Client: The target is a phosphoribosyltransferase domain-containing protein from the TACK group of archaea, possibly one domain of a longer chain. The binder is an antibody Fv, and residues are counted straight along each chain as shown.

Target: MVVDLEFISPSWDEIFDMCLEGANKIQGLGINFDMMIALSRGGLVPGRIISDLLEISDIIILNVKYYLGIGKRADKPRITEFVRTSISSKNVLVVDDVVDSGESIKATIEYLRSFNPRTLKVFTLHVKPHRIFNPDIYIKETGAWIIYPWELLECFKELEYRGFNVDQIAEQTGLKKEVLHKVKRLYEGRREKEQV
Starting heavy-chain and light-chain: VH: QVQLVQSGGGLVQPGGSLRVSCAASGFTLSKARMDWVRQAPGKGFEWVGRSRRESAGFTTEYAASVRGRFTISRHTSEDLLYLELNTVKTEDTAVYFCAREVVLENPNGGFTNQIAIWGQGTMVTVSS VL: DIQMTQSPSSVSASVGDRVIITCRASQGIDDNLAWYQQKPGRAPRLLIYDAEYLLSGVPSRFSGRGSGTEFTLTINSLQPEDFATYYCQQSDSSLYTFGGGTKVEIK

Predicted starting complex, target first:
Amino acid sequence: MVVDLEFISPSWDEIFDMCLEGANKIQGLGINFDMMIALSRGGLVPGRIISDLLEISDIIILNVKYYLGIGKRADKPRITEFVRTSISSKNVLVVDDVVDSGESIKATIEYLRSFNPRTLKVFTLHVKPHRIFNPDIYIKETGAWIIYPWELLECFKELEYRGFNVDQIAEQTGLKKEVLHKVKRLYEGRREKEQV
Amino acid sequence: QVQLVQSGGGLVQPGGSLRVSCAASGFTLSKARMDWVRQAPGKGFEWVGRSRRESAGFTTEYAASVRGRFTISRHTSEDLLYLELNTVKTEDTAVYFCAREVVLENPNGGFTNQIAIWGQGTMVTVSS
Amino acid sequence: DIQMTQSPSSVSASVGDRVIITCRASQGIDDNLAWYQQKPGRAPRLLIYDAEYLLSGVPSRFSGRGSGTEFTLTINSLQPEDFATYYCQQSDSSLYTFGGGTKVEIK
Repeated sequence: MVVDLEFISPSWDEIFDMCLEGANKIQGLGINFDMMIALSRGGLVPGRIISDLLEISDIIILNVKYYLGIGKRADKPRITEFVRTSISSKNVLVVDDVVDSGESIKATIEYLRSFNPRTLKVFTLHVKPHRIFNPDIYIKETGAWIIYPWELLECFKELEYRGFNVDQIAEQTGLKKEVLHKVKRLYEGRREKEQV
Repeated sequence: QVQLVQSGGGLVQPGGSLRVSCAASGFTLSKARMDWVRQAPGKGFEWVGRSRRESAGFTTEYAASVRGRFTISRHTSEDLLYLELNTVKTEDTAVYFCAREVVLENPNGGFTNQIAIWGQGTMVTVSS
Repeated sequence: DIQMTQSPSSVSASVGDRVIITCRASQGIDDNLAWYQQKPGRAPRLLIYDAEYLLSGVPSRFSGRGSGTEFTLTINSLQPEDFATYYCQQSDSSLYTFGGGTKVEIK
């Protein structure tokens, strides 16, 4: 059996439509959310859209790498205390872009639950089929490699590292070659400057 | 359950024309990079040409031996791929295979395109 | 165009034998080489991609190695279903080319 890698590249309009569908489903839960946690970085854009649609103005941006990583930070105890006092006994909505394996988000949710929010619900745009964590609401399940419109440079660099050139990236992803060239010129300009 | 089923072919005189068809099921044809490859009786394979995905405008590329004489086209709403053979020569006598390329990931994380899914082949005989 | 030359053109072998097939490229193609198996009257089957990696479902008695211009396909302990013609194919250029084939026949 041959497994073909698939790539999808949701447009900005498709992202908004997914967020609108998500907002309707979240509203259907019947919970008055006090605040939102957007998981950095993937949750920043869907989180901002959902915050508008649901009129949730109190937002905390949580950097999963910092709170769950091995790195040392002198201010970690104060940040932990801030998160705890901000969400304890609150109705909290957590937003991310995708659940891939689910290990990171599972650990994050366990961390947040330890601060005793009244309710904690999780929304993502996408989930992968072999995930170990299920968000409370998601819009689409896909096995495809997802290229979100807010991360084109990062995805372009990864695909180049994997061996694709601009023409192959455009063909595989459906992204406009003109846009990819503009992104490439921006990146190469910085690399040339650093080498001087 | 990905399948390519071919039809058409047969006998054609030198200088004539015919069309070979390839039907796709189990996948979206417009999202697939497709190739035609031929095998002369008792011989090896010769790559004939390619039709790229819809995202690349269905652009085509041809081997020098058939460029200007053969045309690859699609009917995406019916999941069909065509090869039109024009101004045919006796050396065009072959079994013609349609094939789908897939993107494979190797253990080092590299990506590559490979012809992996083949139709059953259609015989085209060019004879007076 | 990149020319692919296979050797031998045929080999007679018995079940259980080790068979080695060689493919030579006219210029460097890195590891951009695939191996196909074809039985009479049938479409080819992809066995190996990127010179050495087996496709899912291909028996482990098949192995590939090589890079640059020289490549080999090895069948360890030949089985009755392995009597077929084997082809290499380069994808270093978008203009794909195939080797002439190696027919593996029962002795």

Where does the antibody sit?

Consultant: On two neighboring patches. One is the target's N-terminal strand, Met1 to Phe7. The other is a helical stretch running roughly from Leu159 to Gly174, with Trp145 close by. The heavy-chain does nearly all the work; from the light-chain, only Leu55 packs against target Val2. Heavy-chain CDR-H1 and CDR-H2 face target Glu171 and Gln172, while CDR-H3 covers the strand, Arg162 and Phe164. Everything here, structures and rankings alike, is computed, not measured in a binding experiment.

Client: Trial 1 makes two swaps: lysine 31 to arginine in heavy-chain CDR-H1 and valine 103 to isoleucine in CDR-H3. Is the pair a gain-of-affinity change?

Consultant: No, it is predicted to reduce affinity, so the start remains the best design so far. Position 31 only grazes target Glu6 either way. Val103 pairs its backbone with target Asp4 and Leu5 and packs on Leu5 and Phe164. Ile103 packs more widely, reaching Phe7 and Gln172, but both backbone bonds disappear. The bulkier side chain may disturb that pairing, though the two swaps came together.

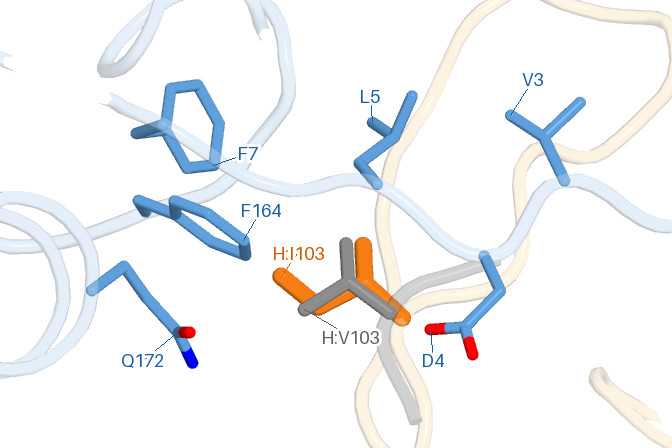
Heavy-chain valine 103 to isoleucine, old side chain gray and new one orange, with target residues including Asp4, Leu5 and Phe164 in blue. Each close-up shows one of several predicted models, with close polar atoms joined by dashes; only those that persist from model to model count as bonds in the text.

Client: Trial 2 changes serine 55 in heavy-chain CDR-H2 to arginine. Does predicted binding drop?

Consultant: No, it is predicted to hold steady, and the swap is not carried forward. The Ser55 side chain hydrogen-bonds to the backbone of target Glu171. Arg55 reaches elsewhere, bonding to the backbone of Phe7, Gln172 and Thr173 and packing on Thr173 and Gly174. The new contacts probably just repay the lost one.

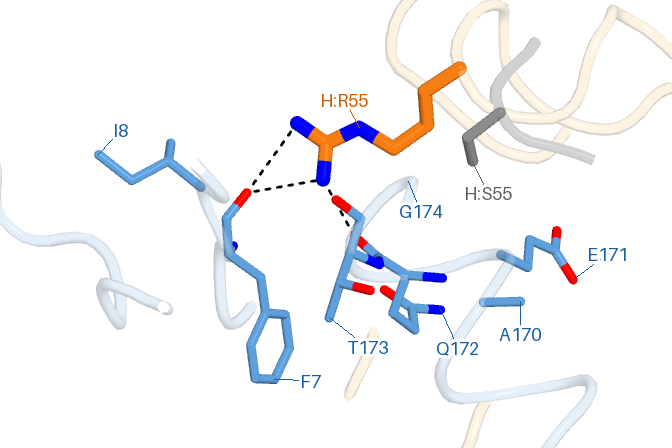
Heavy-chain serine 55 to arginine, with target residues including Phe7, Glu171, Gln172 and Thr173.

Client: Trial 3 combines arginine 53 to isoleucine and serine 55 to lysine in CDR-H2 with glycine 110 to tryptophan in CDR-H3, all heavy-chain. Does it bring stronger binding than the best design so far?

Consultant: No, the prediction is a match, and the best stays as it was. Arg53 holds target Glu171 through its backbone and Gln172 through its side chain; Ile53 only packs on Glu171. Lys55 bonds to the backbone of Phe7, and Trp110 covers Arg162 and Gly163. The whole pose shifts, and heavy-chain Arg100 loses its salt bridge with target Asp4. Gains and losses seem to cancel, but three swaps at once can't be untangled.

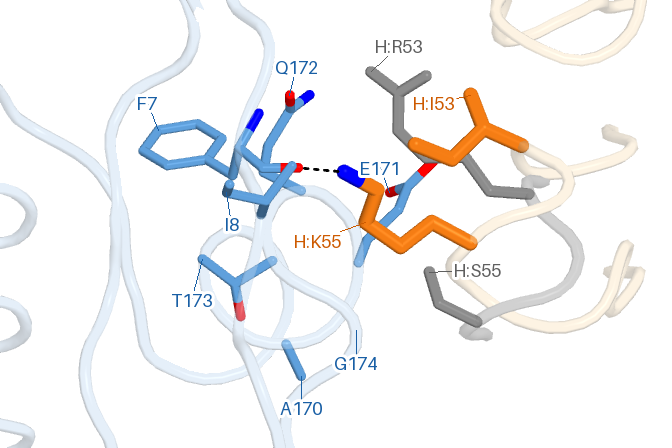
Heavy-chain serine 55 to lysine and arginine 53 to isoleucine, with target residues including Phe7, Glu171, Gln172 and Gly174.

Client: Trial 4 takes asparagine 113 in heavy-chain CDR-H3 to tyrosine. Is that a gain-of-affinity swap?

Consultant: Yes, affinity is predicted to improve, and Tyr113 is carried forward. Asn113 makes a single hydrogen bond to target Gln172. Tyr113 keeps a bond there and also packs on Phe164, Gln168 and Gln172. As the only change, it earns the credit; the likely reason is the large aromatic ring, which covers surface that asparagine leaves open.

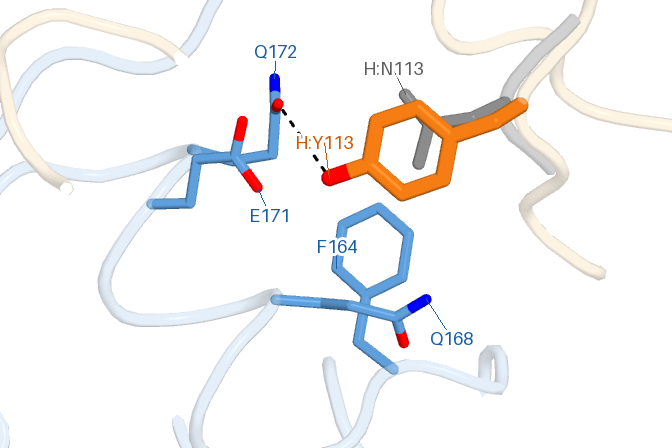
Heavy-chain asparagine 113 to tyrosine, with target Phe164, Gln168, Glu171 and Gln172.

Client: Trial 5 has three heavy-chain swaps: arginine 33 to lysine in CDR-H1, and valine 102 to alanine and glycine 109 to leucine in CDR-H3. Does predicted binding drop?

Consultant: Yes, by a large margin, and none is kept. In the best design so far, Arg33 forms a salt bridge with target Glu171, Val102 packs on Val2 and Asp4, and the Gly109 backbone bonds to Arg162. The variant has no reliable modelled pose, so its new contacts can't be read. Leucine's bulk where glycine had no side chain is one possible cause, but the swaps aren't separated.

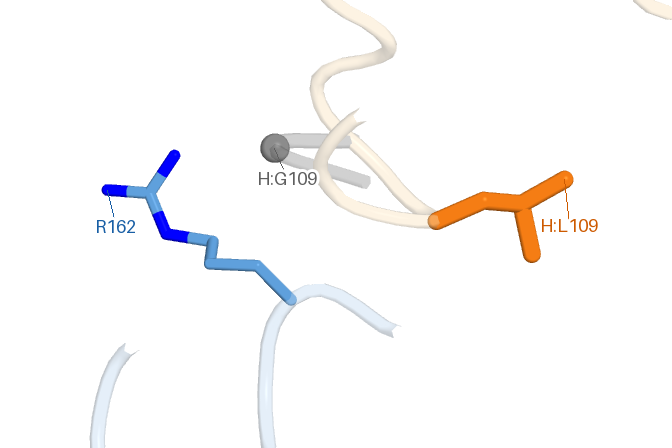
Heavy-chain glycine 109 to leucine, the variant laid onto the earlier design's pose, with target Arg162.

Client: Trial 6 changes only arginine 53 in heavy-chain CDR-H2, to methionine. Does it give stronger binding than the best design so far?

Consultant: No, binding is predicted to weaken, and Arg53 stays. Met53 keeps the backbone bond to target Glu171 and the packing on Glu171 and Gln172. What goes is the side-chain hydrogen bond to Gln172, which methionine is poorly suited to make. That loss probably matters, although Ile53 lacked the bond too and its three-swap variant held level.

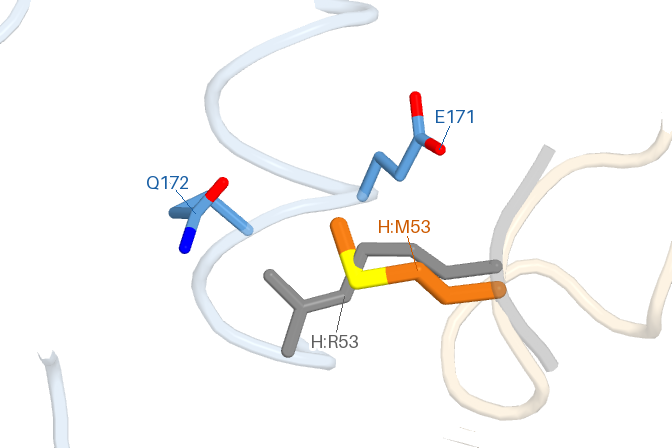
Heavy-chain arginine 53 to methionine, with target Glu171 and Gln172.

Client: Trial 7 joins arginine 33 to lysine, serine 55 to proline and phenylalanine 111 to histidine, in heavy-chain CDR-H1, CDR-H2 and CDR-H3. Is the set a gain-of-affinity change?

Consultant: No, it is predicted to reduce affinity severely, and the best is unchanged. Phe111 is the most connected residue here: it packs on target Leu5, Phe7, Trp145, Leu159, Arg162 and Phe164, and pairs backbones with Arg162. Histidine is smaller and more polar, which may suit that greasy setting poorly. Proline also removes Ser55's hydrogen-bonding side chain. No trustworthy pose comes out, so the blame can't be divided.

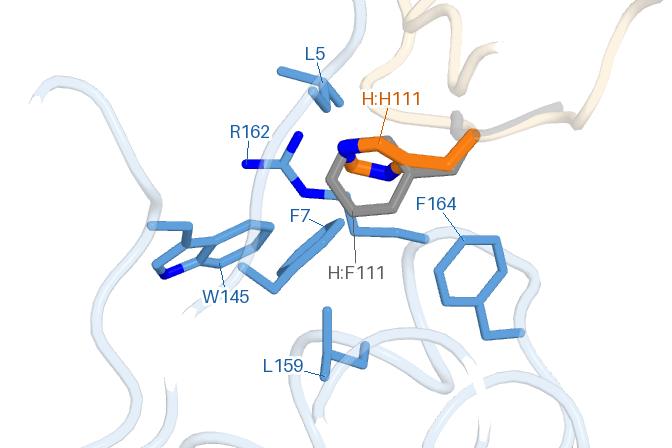
Heavy-chain phenylalanine 111 to histidine, the variant laid onto the earlier design's pose, with target residues including Leu5, Trp145 and Phe164.

Client: Trial 8 pairs arginine 33 to tyrosine in heavy-chain CDR-H1 with alanine 116 to threonine in CDR-H3. Does predicted binding drop?

Consultant: Yes, sharply, and neither swap is kept. Tyrosine lacks the positive charge that lets Arg33 form a salt bridge with target Glu171, a plausible cause. Ala116 had packed on Val2, and its change may contribute. Again, the modelled pose is too uncertain to show what replaces these contacts.

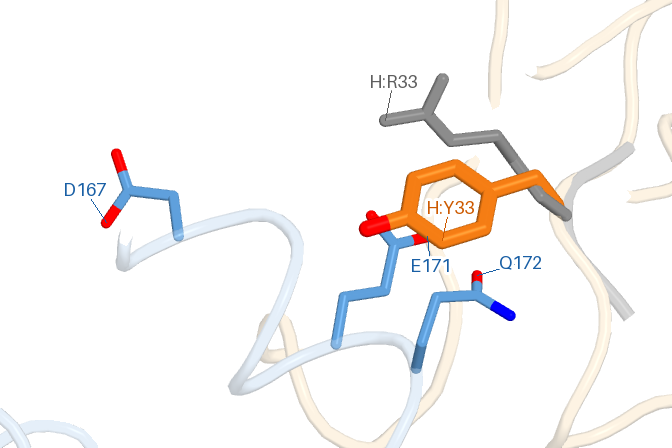
Heavy-chain arginine 33 to tyrosine, the variant laid onto the earlier design's pose, with target Asp167, Glu171 and Gln172.

Client: Trial 9 makes two heavy-chain CDR-H3 swaps: phenylalanine 111 to leucine and tyrosine 113 to isoleucine. Is binding stronger than that of the best design so far?

Consultant: No, it is predicted to match, so Phe111 and Tyr113 remain. Leu111 keeps its backbone pairing with target Arg162 and its packing on Leu5, Arg162 and Phe164, but gives up Phe7, Trp145 and Leu159. Ile113 loses the bond to Gln172 yet still packs on Phe164, Gln168 and Gln172. Retained greasy contact may be what keeps the pair level.

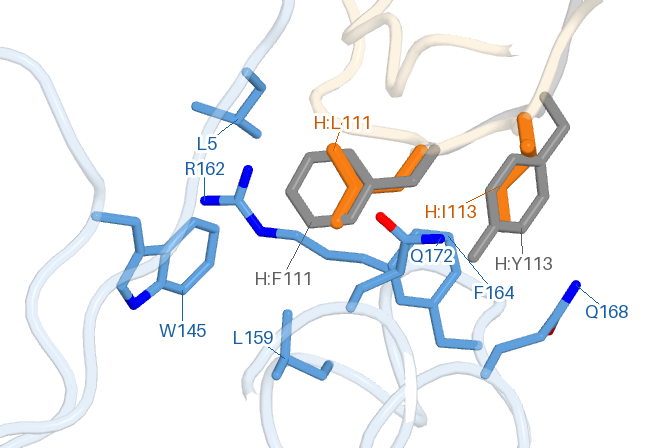
Heavy-chain phenylalanine 111 to leucine and tyrosine 113 to isoleucine, with target residues including Leu5, Arg162, Phe164 and Gln172.

Client: Trial 10 stays in heavy-chain CDR-H3: phenylalanine 111 to tyrosine, tyrosine 113 to valine and alanine 116 to proline. Is it a gain-of-affinity set?

Consultant: No, predicted affinity is about unchanged, and nothing is carried forward. Tyr111 keeps the backbone pairing with target Arg162 but trades Phe7, Trp145 and Leu159 for Val3. Val113 still packs on Phe164 and Gln172, while Pro116 has no steady contact. The pose shifts, and heavy-chain Arg33 and Arg50 take over packing on Glu171 from Arg52 and Arg53. That exchange may explain the level result.

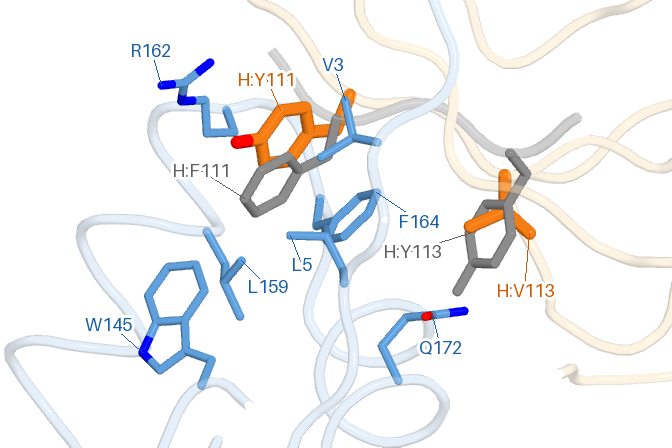
Heavy-chain phenylalanine 111 to tyrosine and tyrosine 113 to valine, with target residues including Val3, Leu5, Arg162 and Phe164.

Client: Trial 11 is a single swap, valine 102 to threonine in heavy-chain CDR-H3. Does predicted binding drop?

Consultant: Yes, it is expected to drop, and Val102 stays. Thr102 still packs on target Val2 but no longer on Asp4. Around it, Arg100 loses its salt bridge with Asp4 and Val103 loses its backbone bond there, while Arg52 gains a salt bridge with Glu171. The more polar threonine probably fits less well beside Val2, and the grip on Asp4 loosens.

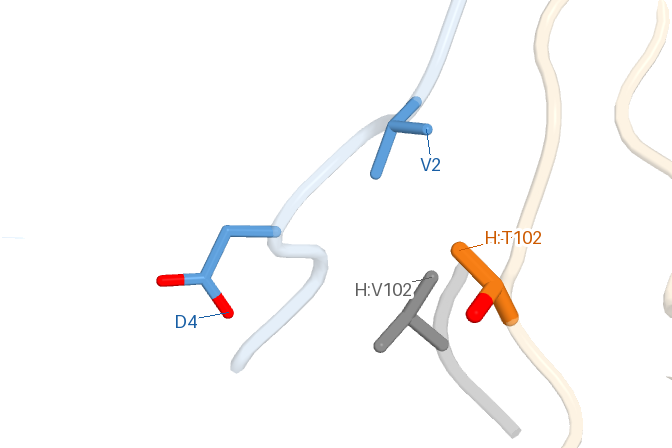
Heavy-chain valine 102 to threonine, with target Val2 and Asp4.

Client: Trial 12 changes glutamate 105 to leucine and glycine 110 to methionine, both in heavy-chain CDR-H3. Is binding stronger than that of the best design so far?

Consultant: Yes, stronger binding is predicted, and both swaps are carried forward. It comes despite a loss: Glu105 had a salt bridge with target Arg162, and Leu105 hardly makes contact with it. Met110, however, packs on Arg162, where Gly110 had little to offer. That added packing may outweigh the lost charge pair, but the swaps aren't tested apart.

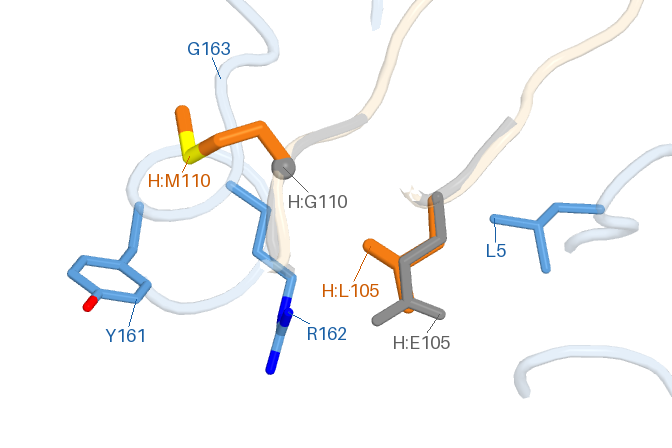
Heavy-chain glutamate 105 to leucine and glycine 110 to methionine, with target Leu5, Tyr161, Arg162 and Gly163.

Client: Trial 13 puts arginine in place of valine 103 in heavy-chain CDR-H3. Is it a gain-of-affinity swap?

Consultant: No, a severe loss of affinity is predicted, and Val103 stays. This is a lone change, so the result belongs to it. Val103 sits against target Leu5 and Phe164 with its backbone paired to the strand. A long, charged side chain is probably a poor match for that greasy spot, though no dependable pose shows where it goes.

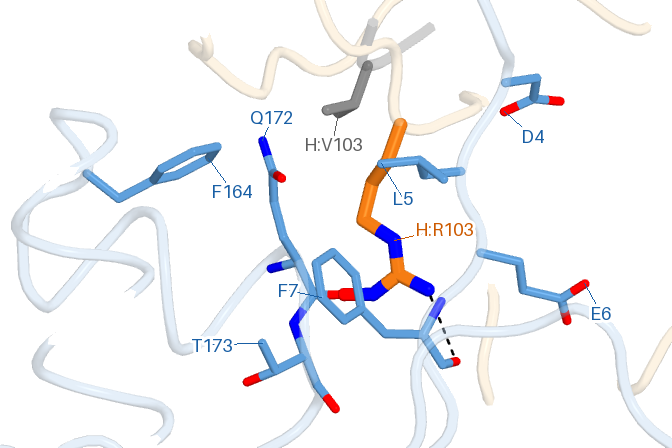
Heavy-chain valine 103 to arginine, with target residues including Asp4, Leu5, Phe7 and Phe164.

Client: Trial 14 swaps valine 103 to leucine and phenylalanine 111 to valine, again in heavy-chain CDR-H3. Does predicted binding drop?

Consultant: Yes, by a wide margin, and the best design so far stands. Both new residues are greasy, so polarity isn't the issue; size may be. Valine is much smaller than the phenylalanine that fills the space among target Leu5, Phe7, Trp145 and Leu159. Without a reliable pose, the two swaps share the blame.

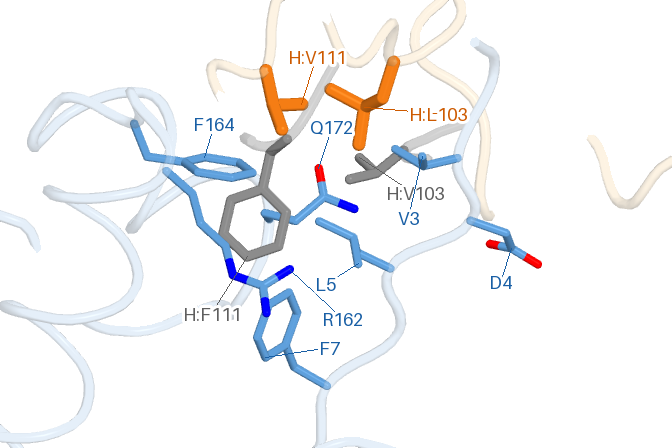
Heavy-chain phenylalanine 111 to valine and valine 103 to leucine, with target residues including Asp4, Leu5, Arg162 and Phe164.

Client: Trial 15 has arginine 53 to proline in heavy-chain CDR-H2, with glycine 109 to alanine and tyrosine 113 to leucine in CDR-H3. Does it bring stronger binding?

Consultant: No, binding is predicted to weaken greatly, and all three are dropped. Pro53 packs on target Glu171 but loses the backbone bond. Ala109 keeps its backbone bond to Arg162. Leu113 loses Phe164 and only skims Gln168 and Gln172. Those losses at 53 and 113 likely contribute, in proportions the trial can't settle.

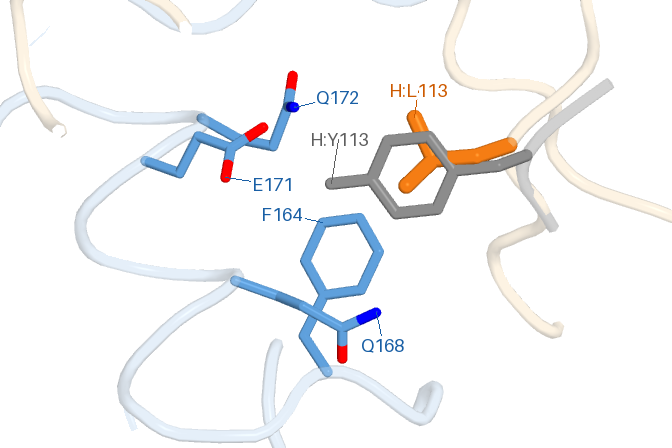
Heavy-chain tyrosine 113 to leucine, with target Phe164, Gln168, Glu171 and Gln172.

Client: Trial 16 takes arginine 53 to lysine in heavy-chain CDR-H2, and arginine 100 to tyrosine and tyrosine 113 to phenylalanine in CDR-H3. Is this a gain-of-affinity set?

Consultant: Yes, affinity is predicted to improve, and all three are carried forward. Lys53 keeps the backbone bond to target Glu171 and adds a side-chain bond to Gln172. Tyr100 replaces a salt bridge with Asp4 by a hydrogen bond, still packing there. Phe113 gives up its bond to Gln172 but keeps all its packing. The set seems to preserve the key contacts in new forms; which swap helps most is unknown.

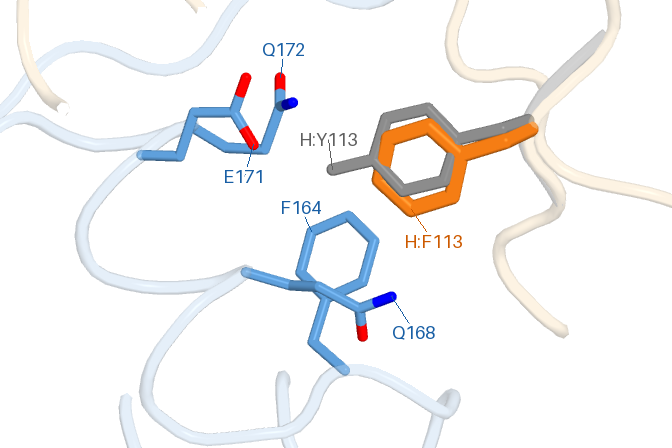
Heavy-chain tyrosine 113 to phenylalanine, with target Phe164, Gln168, Glu171 and Gln172.

Client: Trial 17 changes leucine 105 to valine and phenylalanine 111 to tyrosine in heavy-chain CDR-H3. Does predicted binding drop?

Consultant: Yes, heavily, and neither swap is kept. Val105 pairs backbones with target Met1 and packs on Met1 and Val3. Tyr111 also gains Val3 but leaves Phe7, Trp145 and Leu159. Meanwhile Tyr100 loses all contact with Asp4, and Val102 stops packing there. Losing that anchor may cost more than the new contacts return.

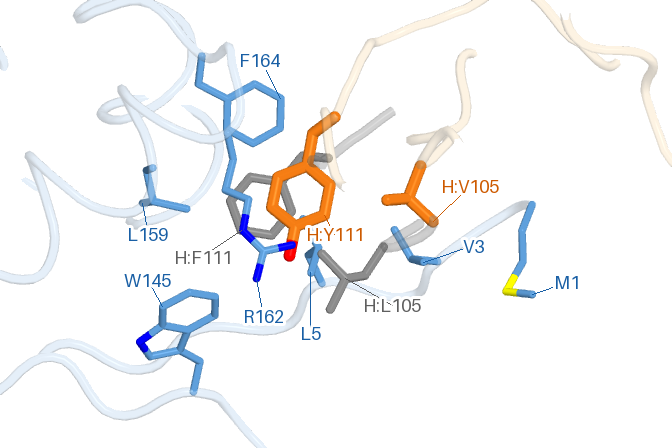
Heavy-chain phenylalanine 111 to tyrosine and leucine 105 to valine, with target residues including Met1, Val3, Leu5 and Trp145.

Client: So which design ends up best?

Consultant: The one from trial 16, predicted to be far better than the start. It carries five heavy-chain changes: Lys53, Tyr100, Leu105, Met110 and Phe113.

Final heavy-chain and light-chain: VH: QVQLVQSGGGLVQPGGSLRVSCAASGFTLSKARMDWVRQAPGKGFEWVGRSRKESAGFTTEYAASVRGRFTISRHTSEDLLYLELNTVKTEDTAVYFCAYEVVLLNPNGMFTFQIAIWGQGTMVTVSS VL: DIQMTQSPSSVSASVGDRVIITCRASQGIDDNLAWYQQKPGRAPRLLIYDAEYLLSGVPSRFSGRGSGTEFTLTINSLQPEDFATYYCQQSDSSLYTFGGGTKVEIK

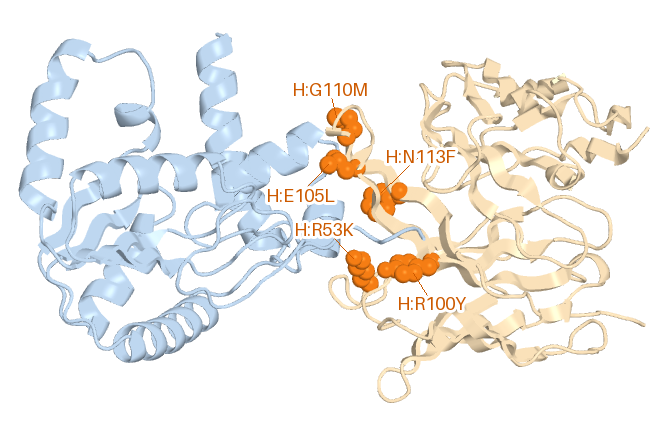
The whole final complex, target pale blue and binder pale orange, with the side chains that differ from the start as orange spheres.

Client: What does this target want from a binder?

Consultant: The predictions favor a greasy, well-fitted CDR-H3 flanked by polar and charged contacts. Heavy-chain Val103 is the firmest case: arginine alone is ruinous, and the variants with isoleucine or leucine also lose. Val102 should stay greasy, since threonine alone weakens binding. At 111, phenylalanine fills the pocket best; leucine or tyrosine can hold level in some combinations, while the sets with histidine or valine fail badly.

Position 113 favors a flat aromatic ring against target Phe164, Gln168 and Gln172. Tyrosine beats asparagine outright, and phenylalanine sits in the best design. Methionine at 110 and leucine at 105 look useful together, but their shares are unknown.

Toward Glu171 and Gln172, position 53 favors a side chain that can hydrogen-bond, arginine or lysine over methionine. Arg33 is best left alone: every set that changes it fails badly, though never by itself. Position 55 is more forgiving, accepting arginine, but proline appears only in a failed set. Near Asp4, residue 100 can be arginine or tyrosine, provided contact is kept.

What to avoid is charge at 103 and, more tentatively, a side chain at Gly109, since both sets that add one collapse.